Side-chain replacements in a minibinder against a DUF2493 protein

The target was a protein containing DUF2493, a domain of unknown function. Its site was a largely helical surface that combined aromatic and aliphatic side chains with positively charged arginines.

Target sequence: MTGPYRVLVTGSRDWPASNVVWAALNNARDEALITGRSLVVVHGVCPTGADAQARDWCLTANGFVNGVTEEHHPANWRINGRRAGFIRNAHMVYLGADLCLAFIRNGSRGASHTAGLAEQAGIPVRRWTT

Starting minibinder, 69 residues: NEEEEDEEEAMEEAKILLLIMMTKRKYPDLTKNDAEFRAAARESAKKFGVSYDAVMKALEEQEEEEEAQ

Co-folded model of the target and the binder:
């Protein structure tokens, strides 16, 4: 049973090193290609940090010309208030992924929580910390 | 502090929600009233490190909300 290679990106909204995010995504794209699968980058559409850096990667020649697509999961702050980000993150994990890339600055509790949920759900997690 | 406690509660709620969604996906025709469903939920609660009673309470609350709609 094969479909697109799904990579869940999670990370601190203040993650500084876009080059680290881009290198990780380049590697994930290569892994998808090795298996003959297209790449889908799944993220929470935060305007800063790892989500924004992953979105930027998808829109460059690294992603766009290679058929990389995005799957967006914005949080519903109106309905869920302060819990919206955590609920959105649990939903992304529920939908499943082949790989989770986690970029955690200073032990960010939100990014760490999502990475932990992914592990508990059986999704391989690769972590970067700063 | 109160902000840190609120975040921990929200993170716990999200974990319980994920567990419930995954259990329902595994047994789409069953509910909390079925022994097989409860056994799976109990196993998952141990794996996720959450209280089985909290999971069952959350399921009951979801059912009440659905019936009110």

Nothing here was measured, since both the structures and the outcomes came from computational prediction.

The binder's first helix lay along the site, running from the target's Arg83 and Arg109, past Phe86 and Leu117, to Tyr94 and Ala121. Its second helix reached the target's Gln120. Each trial altered the working design, meaning the best sequence up to that point, and was compared with it. All replacements were in the binder.

Trial 1 changed Glu5 to Met, early in the first helix, where the glutamate had no lasting contact with the target. Predicted affinity was about the same, and the replacement was not kept. The methionine found no partner either, which suggested that this position lay outside the interface.

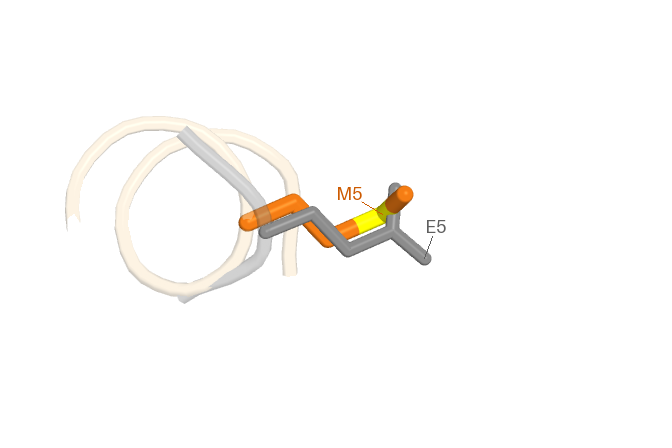
Glu5 to Met, with the old side chain gray and the new one orange; target residues, blue in other close-ups, are too distant to be drawn. Here and below, any dashes link polar atoms that lie close in one sampled model; the text goes by what most predictions agree on, which may be fewer bonds.

Trial 2 combined Glu5 to Met, Ala14 to Gly and Met21 to Leu. Glu5 had no regular partner, while Ala14 rested against the target's Phe86 and Met21 against its Tyr94. This sequence was predicted to bind far more loosely and was dropped. It could not be placed reliably on the target. Since Glu5 to Met had been harmless alone, suspicion fell on the other two: glycine can destabilize a helix, and leucine branches where methionine does not. Their effects could not be separated.

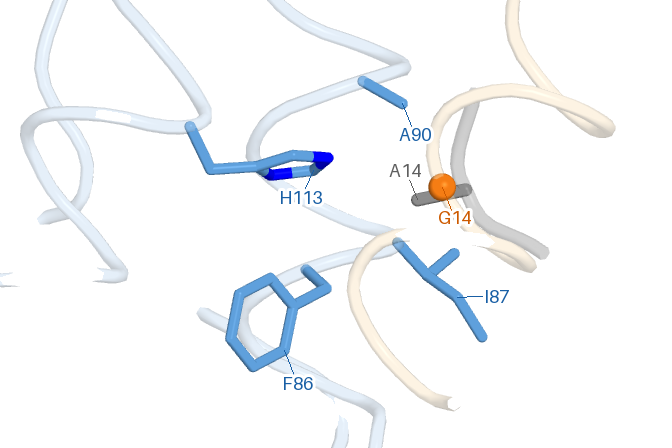
Ala14 to Gly, with the target's Phe86, Ile87, Ala90 and His113.

Trial 3 changed Glu13 to Asp, shortening a side chain that formed a salt bridge with the target's Arg83. In modelled binding it roughly tied with the working design, which stayed in place. Aspartate kept the bridge and lay against Arg83, and the binder's Glu7 settled against the target's Arg109. The flexible arginine could apparently accommodate either length of acid.

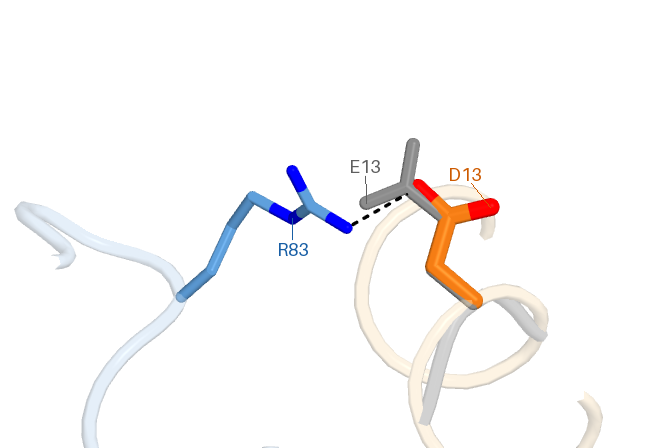
Glu13 to Asp, beside the target's Arg83.

Trial 4 changed Met22 to Pro, at a first-helix position that touched the target's Ala121. Predicted affinity fell sharply, and the methionine stayed. No dependable bound arrangement emerged. Proline lacks the backbone hydrogen needed for helical hydrogen bonding, so it probably distorted the main binding helix as well as removing a hydrophobic contact.

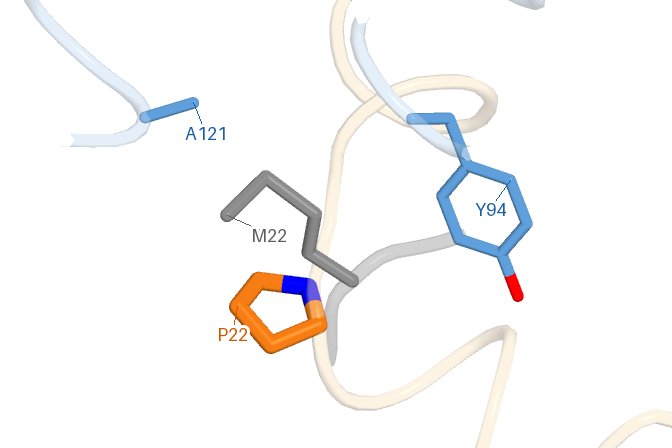
Met22 to Pro, with the target's Tyr94 and Ala121.

Trial 5 changed Glu7 to Tyr, where the glutamate had formed a salt bridge with the target's Arg109. The tyrosine sequence was expected to bind much more weakly and was set aside. Its position on the target was uncertain. Losing the charge pair was a likely cause, although the bulky ring might also have fitted poorly.

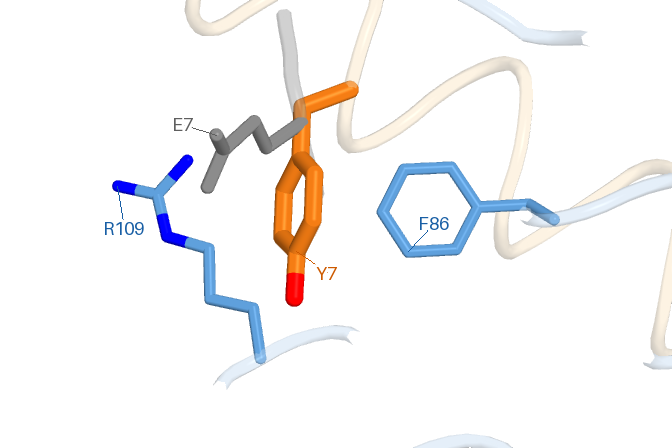
Glu7 to Tyr, with the target's Phe86 and Arg109.

Trial 6 changed Arg25 to Ile, late in the first helix. The arginine had lain against the target's Tyr94 and hydrogen-bonded to its backbone. The computed binding comparison gave the working design a large advantage. The variant had no convincing placement, perhaps because isoleucine is shorter and its side chain cannot donate a hydrogen bond.

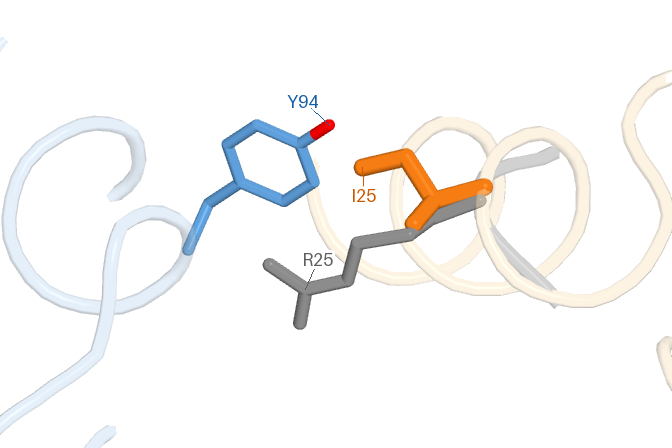
Arg25 to Ile, overlaid on the earlier design's pose, with the target's Tyr94.

Trial 7 changed Lys47 to Ser in the second helix, where the lysine only grazed the target's Gln120. Predicted affinity improved, and this sequence became the working design. Serine made similarly faint contact with Gln120, so the contacts did not explain the gain.

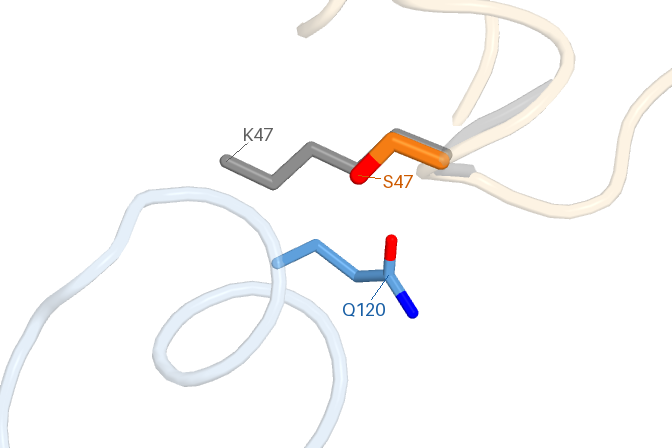
Lys47 to Ser, near the target's Gln120.

Trial 8 changed Glu7 to Ala. In the working design, the glutamate lay against the target's Phe86 and Arg109 and paired its charge with the latter. The alanine sequence was predicted to bind far less tightly and was discarded. No trustworthy complex was obtained. With both a large and a small neutral residue faring badly here, loss of the glutamate's charge and reach seemed a better explanation than crowding.

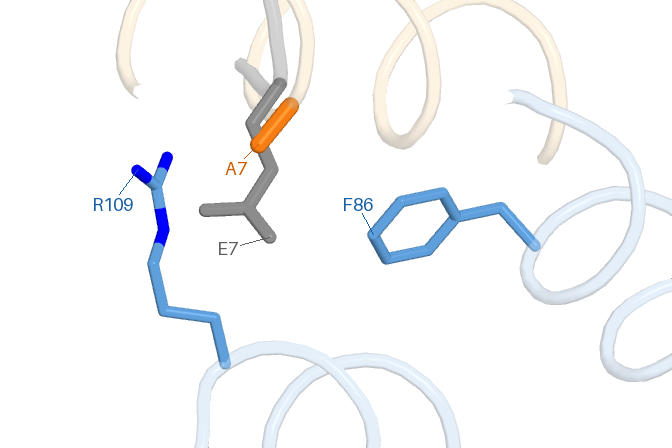
Glu7 to Ala, with the target's Phe86 and Arg109.

Trial 9 changed Phe48 to Met in the second helix. The phenylalanine had pressed against the target's Gln120 and made a backbone hydrogen bond to it. Modelled binding strongly favored the working design. The variant's placement was unresolved, and a flexible chain may have been a poor substitute for a flat, rigid ring, even though both are hydrophobic.

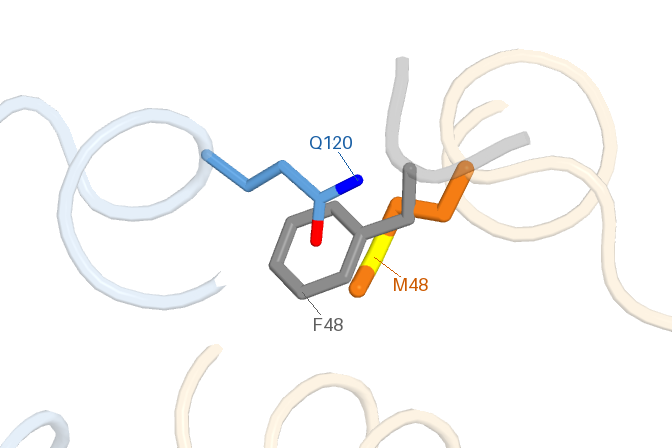
Phe48 to Met, beside the target's Gln120.

Trial 10 combined Glu2 to Thr in the opening loop, Lys26 to Arg in the first helix and Ser44 to Lys in the second. None of the old residues touched the target consistently. Predicted affinity rose, and all three replacements joined Ser47 in the working design. The new residues made no sustained contact either, so the interface offered no explanation, and no single replacement could take the credit.

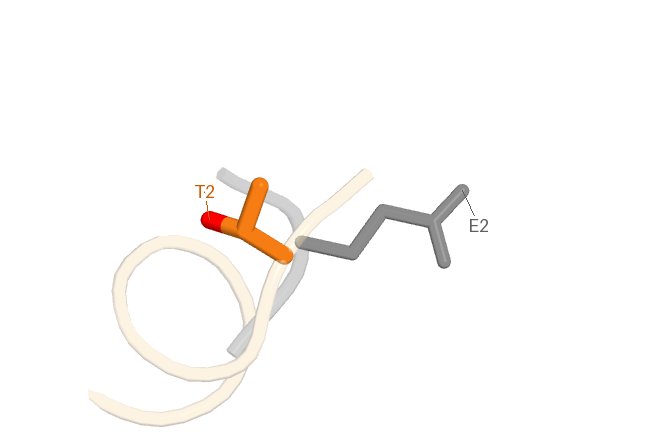
Glu2 to Thr, with no target residue near enough to be drawn.

Trial 11 changed Phe48 to Asn, at the residue that still lay against the target's Gln120 and made a backbone hydrogen bond to it. The asparagine sequence was computed to bind much more loosely and was not kept. Asparagine touched Gln120 without the hydrogen bond, while the binder's Leu18 and Met22 gained contacts with the target's Gln120 and Tyr94, respectively. These additions evidently did not compensate. Both replacements tried here removed the aromatic ring, making its shape the likeliest requirement.

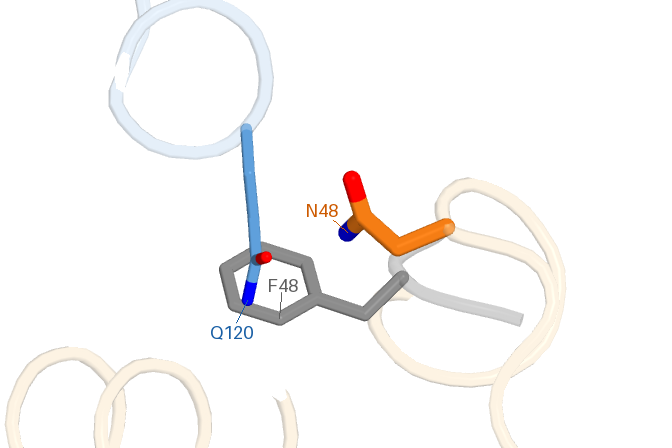
Phe48 to Asn, beside the target's Gln120.

Trial 12 changed Glu13 to Ala, removing the acid that paired with the target's Arg83. Predicted binding was about level with that of the working design, so glutamate remained. Alanine scarcely reached Arg83, and the binder's Glu7 gained close contact with the target's Arg109. The bridge at position 13 thus appeared dispensable, unlike the one at position 7. Seeing a salt bridge in a structure does not reveal how much it contributes.

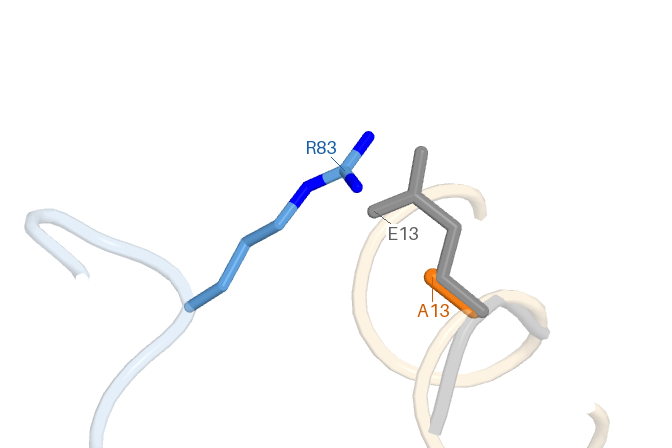
Glu13 to Ala, beside the target's Arg83.

Trial 13 changed Glu8 to Pro in the first helix, where the glutamate by then leaned on the target's Arg109 and formed a salt bridge with it. Computed affinity worsened, and the replacement was dropped. Proline had no stable target contact, although the binder's Glu7 gained a bridge to the target's Arg82 and its Met21 reached the target's Ala90. The lost charge pair, strain in the helix, or both could have been responsible.

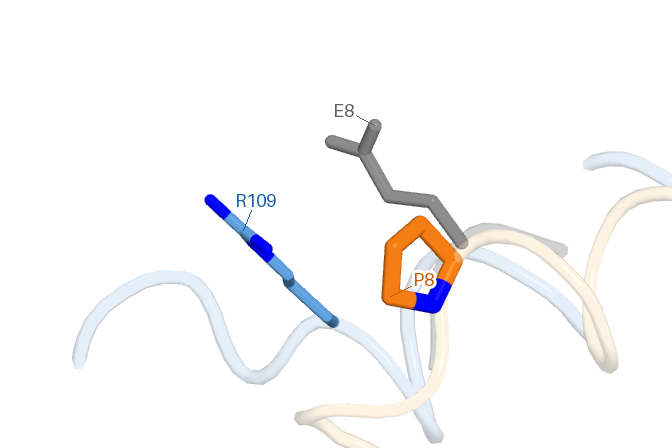
Glu8 to Pro, beside the target's Arg109.

Trial 14 combined Glu4 to Ala, Ala10 to Asp and Leu18 to Tyr. Glu4 had brushed the target's Arg109, Ala10 had sat against its Arg83 and Phe86, and Leu18 had nestled among its Val93, Tyr94 and Leu117. This sequence was predicted to bind far more weakly and was rejected. It had no well-defined place on the target. Tyrosine might have overfilled the hydrophobic patch, or aspartate might have sat poorly beside Phe86, but none of the replacements was tested alone.

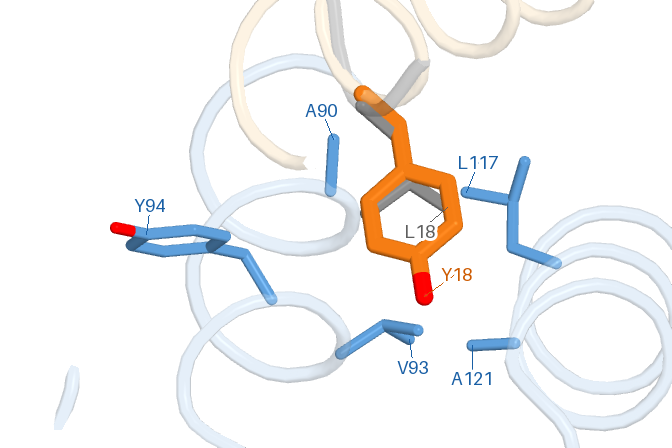
Leu18 to Tyr, overlaid on the earlier design's pose, with the target's Ala90, Val93, Tyr94, Leu117 and Ala121.

Trial 15 changed Arg25 to Trp, where arginine touched the target's Tyr94 and hydrogen-bonded to its backbone. The working design held a wide advantage in predicted binding. The variant could not be positioned with confidence. A large aromatic surface apparently could not stand in for arginine's flexible stem and charged, hydrogen-bonding tip.

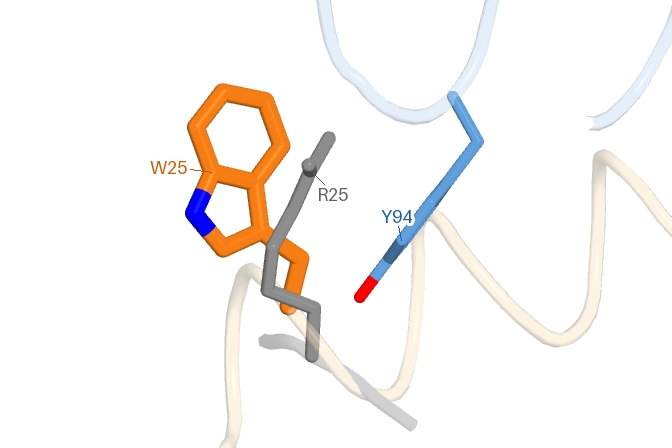
Arg25 to Trp, beside the target's Tyr94.

Trial 16 changed Lys15 to Met, midway along the first helix, where lysine lay across the target's Leu117 and Gln120. Expected affinity dropped steeply, and lysine was retained. There was no reliable complex to inspect. Methionine preserves much of lysine's length, so the charged tip may have mattered, although the lysine's contacts did not show why.

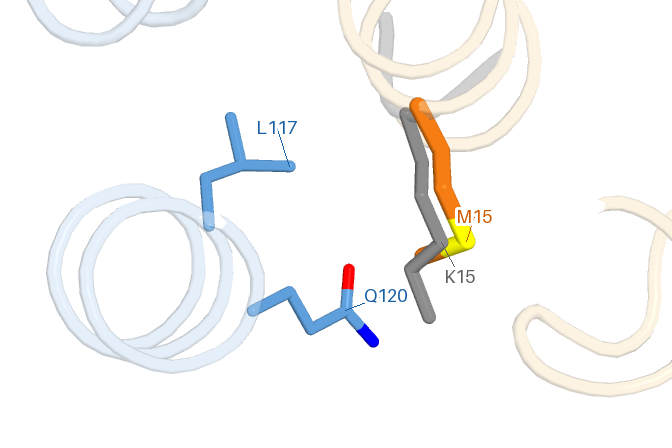
Lys15 to Met, with the target's Leu117 and Gln120.

Trial 17 changed Met11 to Ser. This first-helix methionine had fitted among the target's Phe86, Arg109 and His113, with a backbone hydrogen bond to the histidine. The serine sequence was modelled as binding much less tightly and was not adopted. Its bound position remained unclear. A small polar side chain probably could not fill the space between those residues.

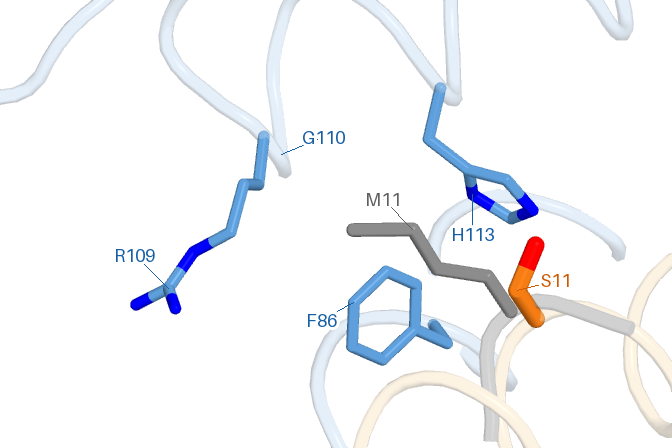
Met11 to Ser, with the target's Phe86, Arg109, Gly110 and His113.

Trial 18 combined Asp6 to Tyr, Arg25 to Tyr and Ser47 to Thr. Asp6 and Ser47 had made only glancing contact with the target's Arg82 and Gln120, respectively, while Arg25 held its contact and hydrogen bond with the target's Tyr94. The computed binding comparison went heavily to the working design. No credible placement was found for the variant. Losing Arg25 was a plausible cause, given the earlier replacements there, but the other two could have contributed.

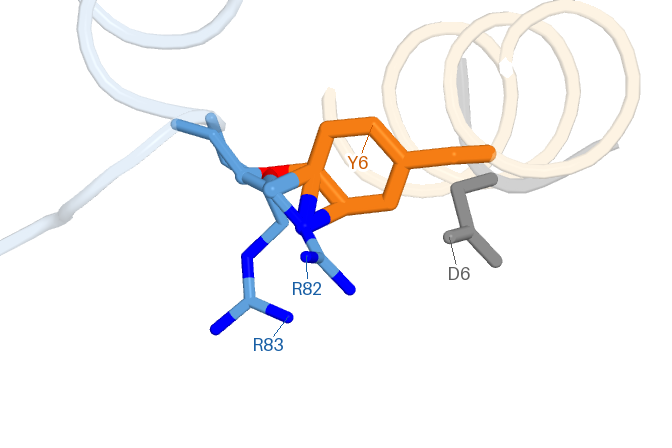
Asp6 to Tyr, with the target's Arg82 and Arg83.

Trial 19 changed Ala10 to Met, where the alanine's methyl group met the target's Arg83 and Phe86. Predicted affinity improved, and the replacement was carried forward. Methionine kept both contacts and also reached the target's Arg82, probably covering more of the aromatic ring and the arginines' hydrocarbon stems. The binder's Phe48 lost its backbone hydrogen bond to the target's Gln120, supporting the idea that its ring mattered more than that bond.

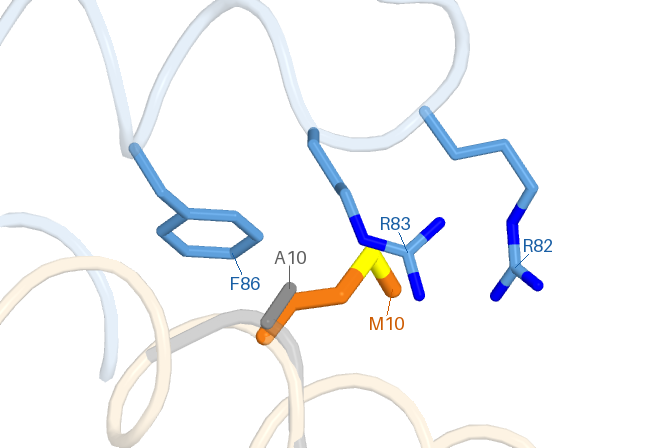
Ala10 to Met, with the target's Arg82, Arg83 and Phe86.

The best design overall therefore carried Glu2 to Thr, Ala10 to Met, Lys26 to Arg, Ser44 to Lys and Lys47 to Ser. It was predicted to bind far better than the starting design, with a confidently modelled interface.

Final sequence: NTEEEDEEEMMEEAKILLLIMMTKRRYPDLTKNDAEFRAAAREKAKSFGVSYDAVMKALEEQEEEEEAQ

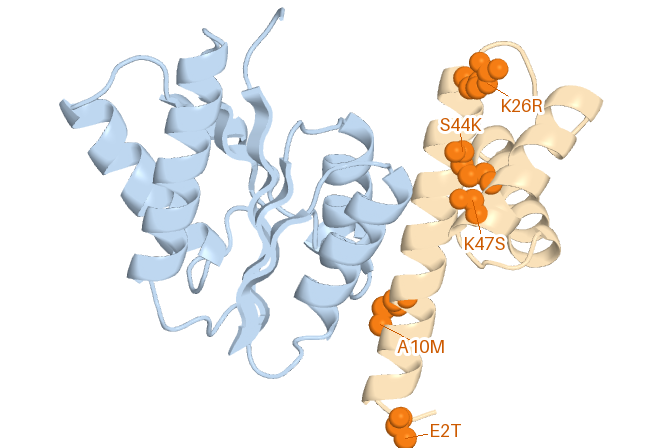
The whole final complex, with the target pale blue, the binder pale orange and side chains that differ from the start shown as orange spheres.

The predictions favored an unbroken first helix with acids near its beginning and a mostly hydrophobic face along its middle. Glutamate at binder position 7, and less certainly at 8, suited the target's Arg109. Asp6 and Glu13 also formed salt bridges, with the target's Arg82 and Arg83, though position 13 tolerated aspartate or alanine. Methionines at 10 and 11 were favored around the target's Phe86. Farther along, the binder's Ala14, Leu17, Leu18, Met21 and Met22 covered the target surface from Phe86 and Ile87 to Tyr94, Leu117 and Ala121, although their individual side-chain needs were not isolated.

The predictions also favored lysine at binder position 15 against the target's Leu117, arginine at 25 against its Tyr94, phenylalanine at 48 against its Gln120, and serine over lysine at 47. They argued against putting proline in the binding helix, neutralizing Glu7, shrinking Met11 to a small polar residue, removing the ring of Phe48, or exchanging Lys15 or Arg25 for hydrophobic side chains simply because the nearby target surface was hydrophobic.